Engineer: The target is a bacterial polymerase nucleotidyl transferase domain-containing protein: MRKEEVLALLRSRWPELCALGVAELYLFGSLARGEARPRSDVDLLVAFATPPGFEGYWRVKEFLESLLGRPVDLVMKGALKPWAVSEVLGEAVRVA

The starting binder is a nanobody: DVQLVESGGGLVQPGGSLRLSCAASGRTFSEYNMGWFRQAPGKEREFIGAIASSGDRWYYAVSEKGRFTISRDNSKNTLYLQMNSLRPEDTAVYYCAAEGGKSPNNIADFFDYWGQGTLVTVSS

Predicted structure:
């Protein structure tokens, strides 16, 4: 699955992601760099409008995995240290 | 604030079944979303699944599809893990955990309260 295909799918379902509480979503990692292998997990960075709790986080993770048909490594932006956020966003592509 | 103690671990043959219990004491068990995790030797801790405080919503890791069932009995302050069709790779220390409501980095970080673990060995 190519970067452009992943972004198109995510963007097409953006209203549903917002309804689940997502405020920001970014693609990063091997897919964002154009280095993904066929079996690569999809690395996504997420910010929620309000703290989601485990259930809110898990619902978004399940939705994304169902949509993309593969494992998603879903990382919360607020949980990263400032230097890690800077490094991730340096390669990231914003979904919406 | 809540104390958790797992029990029911032991030696079981491949293909066998085992039911783990997690007894809660301290503050009200019924207020907590609860989870099960495991850690095999030399591996990172692995999420198995979770159950809502009300007992009416379940969340399972894909790798455990269909073999493990989480349940809870709020009247007995007890969480359960029913494990069926056990394999040698299920050998691990199994932990129960209660959600603390913090904003975390990963799945395990949602859980603030942990038991000490119970060992499950699957071997012929």
């Amino acid at each position: 699955m190519r970067k452009e295909e992943v972004l198109a799918l995510l963007r097409s379902r953006w209203p549903e992601l917002c309804a689940l509480g997502v405020a920001e979503l970014y693609l990063f990692g091997s897919l964002a760099r154009g280095e993904a292998r066929p079996r690569s997990d999809v690395d996504l960075l997420v910010a929620f409008a309000t703290p989601p709790g485990f259930e809110g986080y898990w619902r978004v993770k399940e939705f994304l995995e169902s949509l993309l048909g593969r494992p998603v490594d879903l990382v919360m932006k607020g949980a990263l240290k400032p230097w890690a956020v800077s490094e991730v966003l340096g390669e990231a592509v914003r979904v919406a | 604030d809540v104390q958790l103690v797992e029990s029911g671990g032991g030696l079981v043959q491949p293909g066998g079944s085992l039911r783990l219990s997690c007894a809660a004491s301290g503050r009200t068990f019924s207020e907590y979303n609860m989870g099960w995790f495991r850690q095999a030797p030399g591996k990172e801790r692995e999420f198995i699944g979770a159950i809502a405080s009300s007992g009416d919503r379940w969340y399972y890791a894909v790798s455990e599809k269909g073999r493990f069932t989480i349940s809870r009995d709020n009247s007995k302050n007890t969480l359960y893990l029913q494990m069926n069709s056990l394999r040698p790779e299920d050998t691990a220390v199994y932990y129960c955990a209660a959600e603390g409501g913090k904003s975390p980095n990963n799945i395990a970080d949602f859980f603030d309260y942990w038991g000490q673990g119970t060992l499950v060995t699957v071997s012929s």

Where do they meet?

Analyst: Numbering runs sequentially along each chain, with no antibody scheme. The binder gathers around target Phe54, Glu55, Tyr57 and Trp58, all helical, and its CDR3 loop also reaches target Gly53 and Ala79. All structures and binding effects here come from computation, not measurement.

Engineer: Binder Asn105, in CDR3, rests against target Ala79. Is the N105D variant predicted to bind less well than the start?

Analyst: No, comparable binding is predicted. The similarly sized aspartate keeps that contact, so its charge seems tolerated. The start remains the running best.

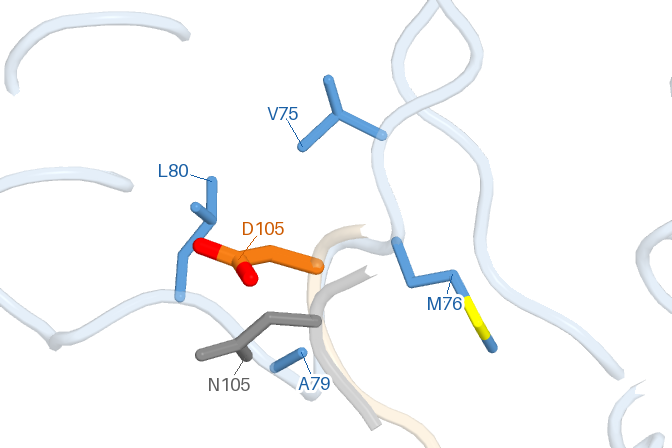
N105D near target Met76 and Ala79, with the old side chain gray, the new one orange and target residues blue. Each close-up shows one of several predicted models, with close polar atoms joined by dashes; the text goes by what most predictions agree on, which may be fewer bonds.

Engineer: Binder Tyr59, in CDR2, lies against target Phe54, Glu55 and Trp58 and hydrogen-bonds to Glu55. Quick check on Y59I: gain, loss, or wash?

Analyst: A predicted loss. No reliable pose emerges, but isoleucine lacks both the ring and the hydroxyl, which probably matters.

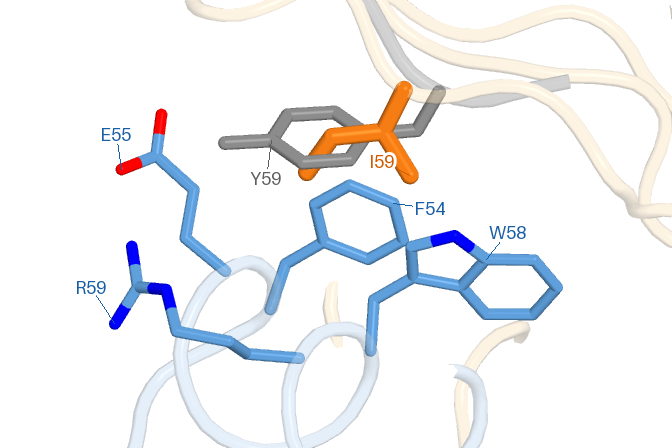
Y59I beside target Phe54, Glu55 and Trp58.

Engineer: Consider S53K, at a CDR2 serine with no stable target contact. Does it raise, lower, or preserve predicted binding?

Analyst: It is expected to preserve it. Lysine finds no lasting partner either, and serine stays.

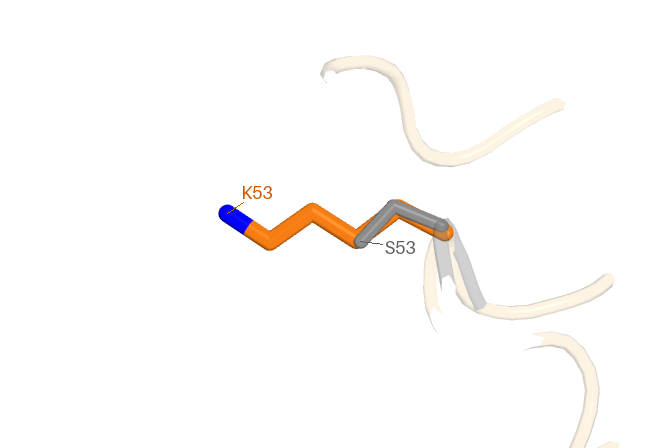
S53K, with no target residue near enough to draw.

Engineer: Binder Ser103, in CDR3, grazes target Pro51. With S103W, is the predicted result a stronger or weaker binder?

Analyst: Weaker, by prediction. The pose is uncertain, so crowding by the bulky tryptophan is only a guess.

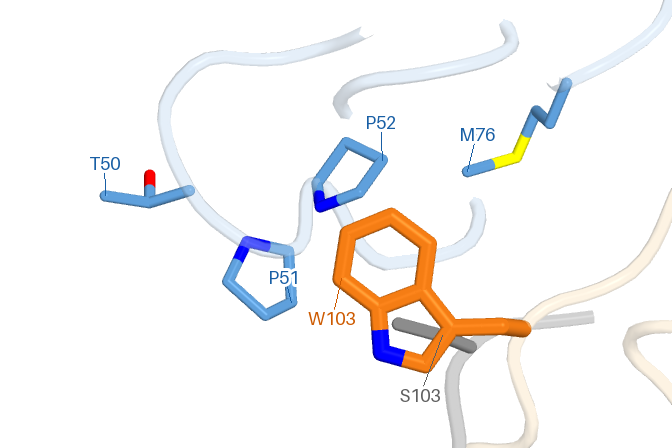
S103W near target Pro51, Pro52 and Met76.

Engineer: Y59R replaces the binder tyrosine touching target Phe54, Glu55 and Trp58. Does the modelled binder become less sticky?

Analyst: Yes, it is expected to. Arginine could in principle pair with target Glu55, but it has no dependable modelled placement. Charge apparently cannot replace the aromatic ring.

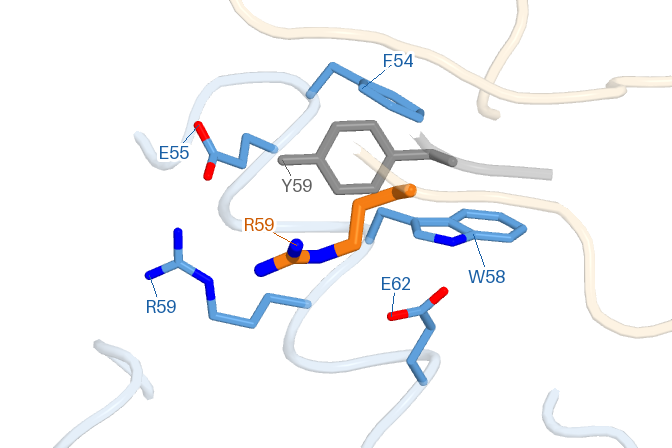
Y59R beside target Phe54, Glu55 and Trp58.

Engineer: Binder Phe110, in CDR3, covers target Gly53, Phe54 and Tyr57. Is the binder improved by F110T?

Analyst: It appears not; predicted binding worsens. The new contacts are unclear, but small, polar threonine probably cannot cover this aromatic patch.

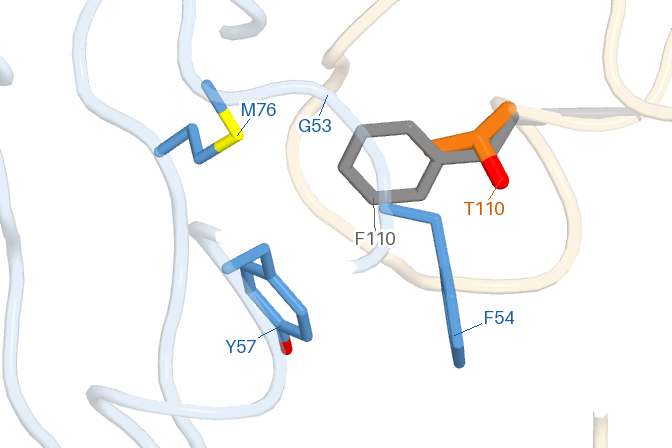
F110T laid onto the earlier design's pose, near target Gly53, Phe54 and Tyr57.

Engineer: Neighbouring binder Phe111 presses on target Phe54. Is the F111I variant expected to bind less well than the running best?

Analyst: Yes, weaker binding is predicted. The geometry is unsettled, though the result suggests that hydrophobicity without the ring's shape is insufficient.

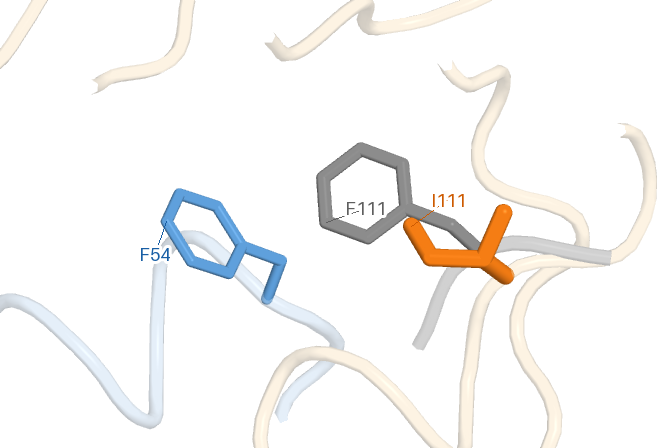
F111I laid onto the earlier design's pose, beside target Phe54.

Engineer: Binder Lys102, in CDR3, has no persistent target contact. Quick check on K102P: gain, loss, or wash?

Analyst: A predicted gain, and it joins the running best. Proline settles against target Pro51 and Pro52. Target Pro52 also gains a backbone hydrogen bond with binder Ser103 and contact with binder Phe110. Proline's restricted backbone may hold the loop in a matching shape.

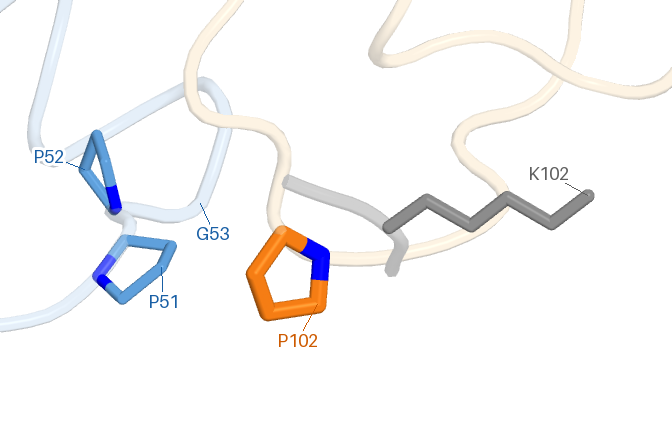
K102P near target Pro51, Pro52 and Gly53, with the old binder laid onto the new pose.

Engineer: Binder Pro104 only brushes target Pro51, Met76, Gly78 and Ala79. Does P104D raise, lower, or preserve computed binding?

Analyst: It raises predicted binding greatly and is carried forward. Aspartate meets target Pro51, and its backbone hydrogen-bonds to that of target Gly78, although binder Arg57 loses its salt bridge to target Glu55. Replacing proline frees a backbone NH, which may enable the new bond.

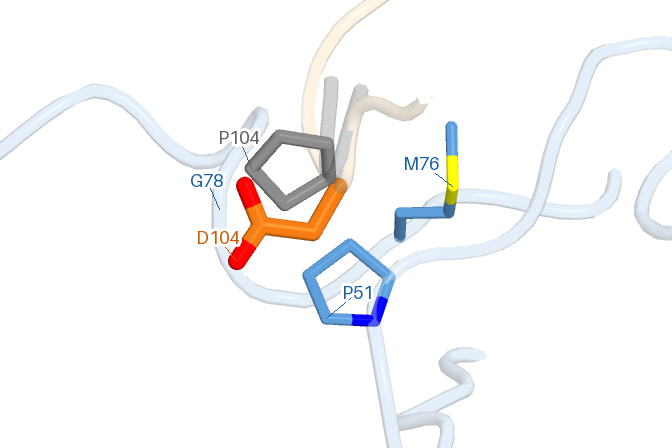
P104D beside target Pro51, Met76 and Gly78.

Engineer: Binder Ser103 now shares a backbone hydrogen bond with target Pro52. Is S103D expected to make a stronger or weaker binder?

Analyst: Far weaker, as modelled. Aspartate holds no stable contact, and the bond from binder Asp104 to target Gly78 is among several lost. Since tryptophan also fares poorly, this position may need something small and neutral.

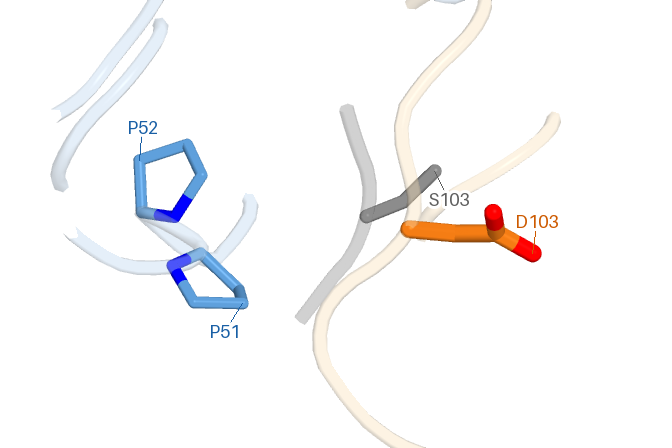
S103D near target Pro51 and Pro52.

Engineer: Binder Pro102 sits against target Pro51. With P102Y, is the binder expected to become less sticky?

Analyst: Yes, much less sticky in the prediction. Tyrosine still touches target Pro51, but binder Ser103 loses its backbone bond and binder Glu99 its packing against target Phe54. That fits proline shaping the loop.

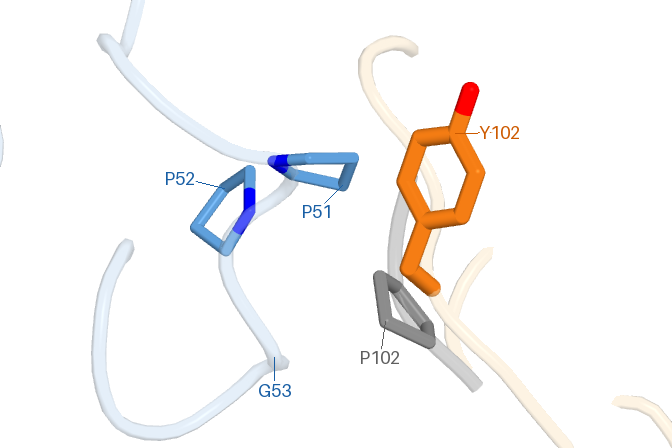
P102Y beside target Pro51, Pro52 and Gly53.

Engineer: In the running best, binder Asn33, in CDR1, hydrogen-bonds to target Glu55. Is the binder improved by N33D?

Analyst: It appears not; computed binding worsens sharply. Aspartate puts a negative charge beside that glutamate, probably turning attraction into repulsion. Binder Ile107 also loses contact with target Phe54.

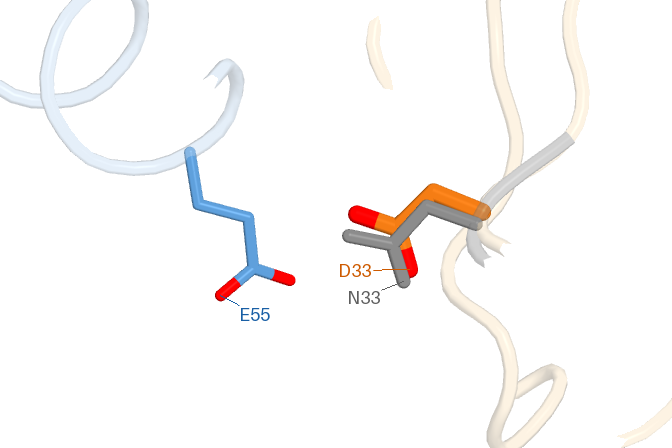
N33D beside target Glu55.

Engineer: Binder Ile107, in CDR3, nestles against target Phe54 and Tyr57. Is the I107T variant predicted to bind less well?

Analyst: Yes, weaker binding is expected. Threonine keeps target Phe54 but loses Tyr57, likely because it offers less nonpolar surface to span both rings.

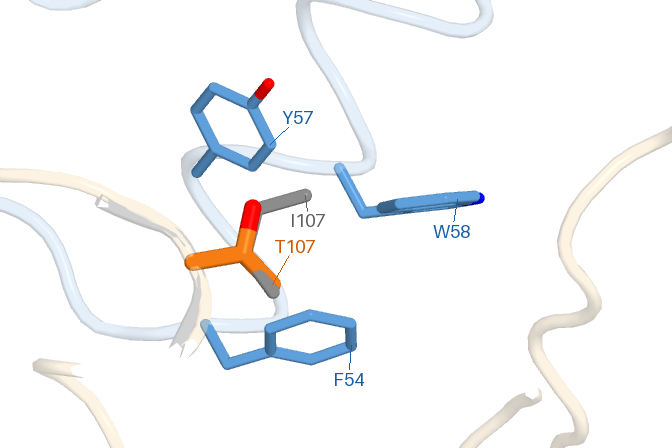
I107T near target Phe54, Tyr57 and Trp58.

Engineer: Binder Asn105 now leans on target Gly78. Quick check on N105G: gain, loss, or wash?

Analyst: A computed gain, giving a new running best. Glycine merely skims target Met76, Gly78 and Ala79, but binder Asp104 adds a backbone hydrogen bond with target Ala79. Glycine's small size and flexibility may let the backbones approach.

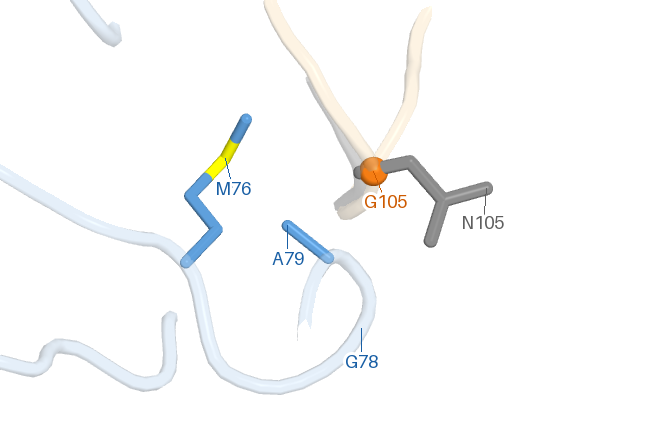
N105G near target Met76, Gly78 and Ala79.

Engineer: Binder Tyr59 still contacts target Phe54 and Trp58 and hydrogen-bonds to Glu55. Consider Y59W. Does it raise, lower, or preserve modelled binding?

Analyst: It is expected to preserve it, so tyrosine stays. Tryptophan touches all three, although target Glu55 loses its hydrogen bonds to this position and to binder Asn33. Alongside the isoleucine and arginine trials, this suggests aromatic packing matters more than the hydroxyl.

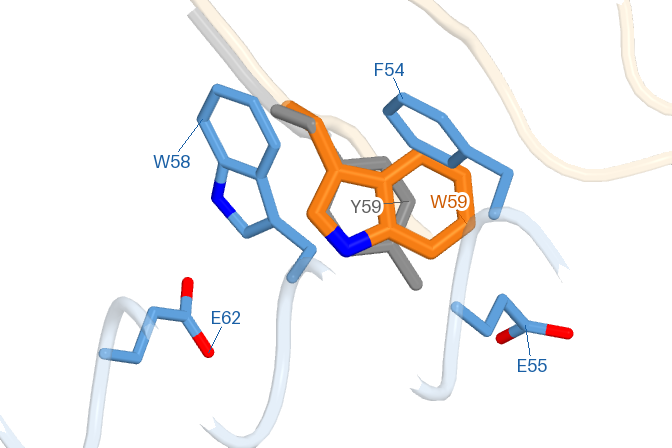
Y59W beside target Phe54, Glu55 and Trp58.

Engineer: P102K restores lysine where the binder's proline meets target Pro51. Would you call the predicted result stronger or weaker?

Analyst: Much weaker, by prediction. Lysine touches both target Pro51 and Pro52, so contacts do not explain the drop. Lost loop rigidity might.

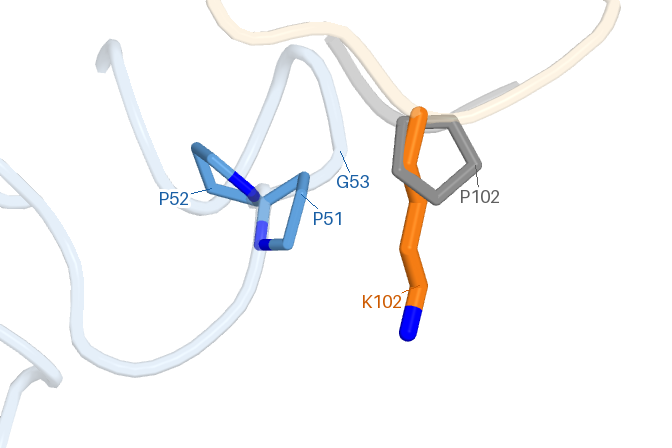
P102K near target Pro51, Pro52 and Gly53.

Engineer: Binder Asp104 makes backbone hydrogen bonds with target Gly78 and Ala79. With D104Y, is the binder predicted to become less sticky?

Analyst: Yes, modelled binding falls steeply. Tyrosine lies against target Thr50 and Pro51 and keeps the Ala79 bond, but loses the one to Gly78. Accommodating the ring may pull the backbone out of line.

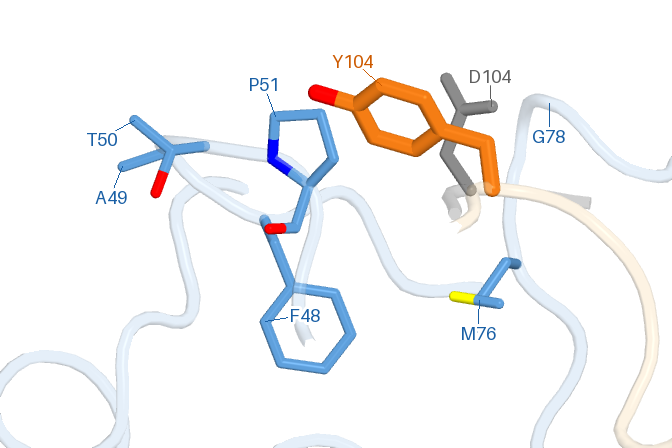
D104Y near target Thr50, Pro51 and Gly78.

Engineer: Which design ranks best overall?

Analyst: The one carrying K102P, P104D and N105G. It is predicted to bind far better than the start, with a confidently modelled interface: DVQLVESGGGLVQPGGSLRLSCAASGRTFSEYNMGWFRQAPGKEREFIGAIASSGDRWYYAVSEKGRFTISRDNSKNTLYLQMNSLRPEDTAVYYCAAEGGPSDGNIADFFDYWGQGTLVTVSS

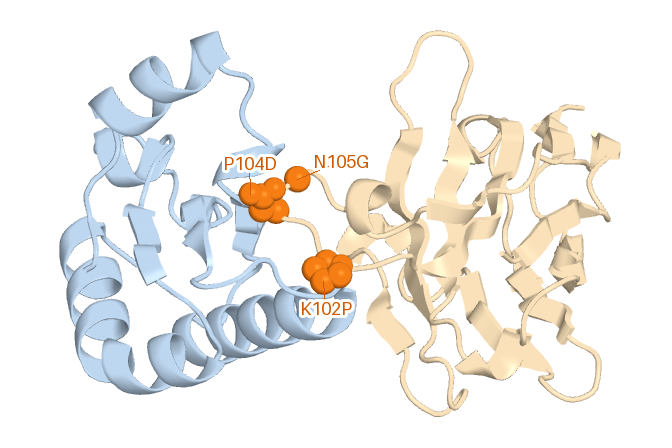
The final complex, with the target pale blue, the binder pale orange and the side chains changed by K102P, P104D and N105G as orange spheres.

Engineer: What does this target want from a binder?

Analyst: The predictions favor a largely hydrophobic enclosure for target Phe54 and its aromatic neighbours. On the binder, that means tyrosine or tryptophan at 59, isoleucine at 107 and phenylalanine at 110 and 111. Binder Phe47, Ala50 and Glu99 also touch target Phe54, though no trial varies them.

They also favor a CDR3 that pairs its backbone with target Pro52, Gly78 and Ala79, using rigid proline at 102, small serine at 103, aspartate at 104 and flexible glycine at 105. Facing target Glu55, neutral asparagine is preferred at binder position 33.

The mutations to avoid, by these predictions, are those that remove the aromatic rings, shrink binder Ile107 to a polar residue, replace binder Pro102, add bulk at 103 or 104, or put a negative charge at 33 or 103.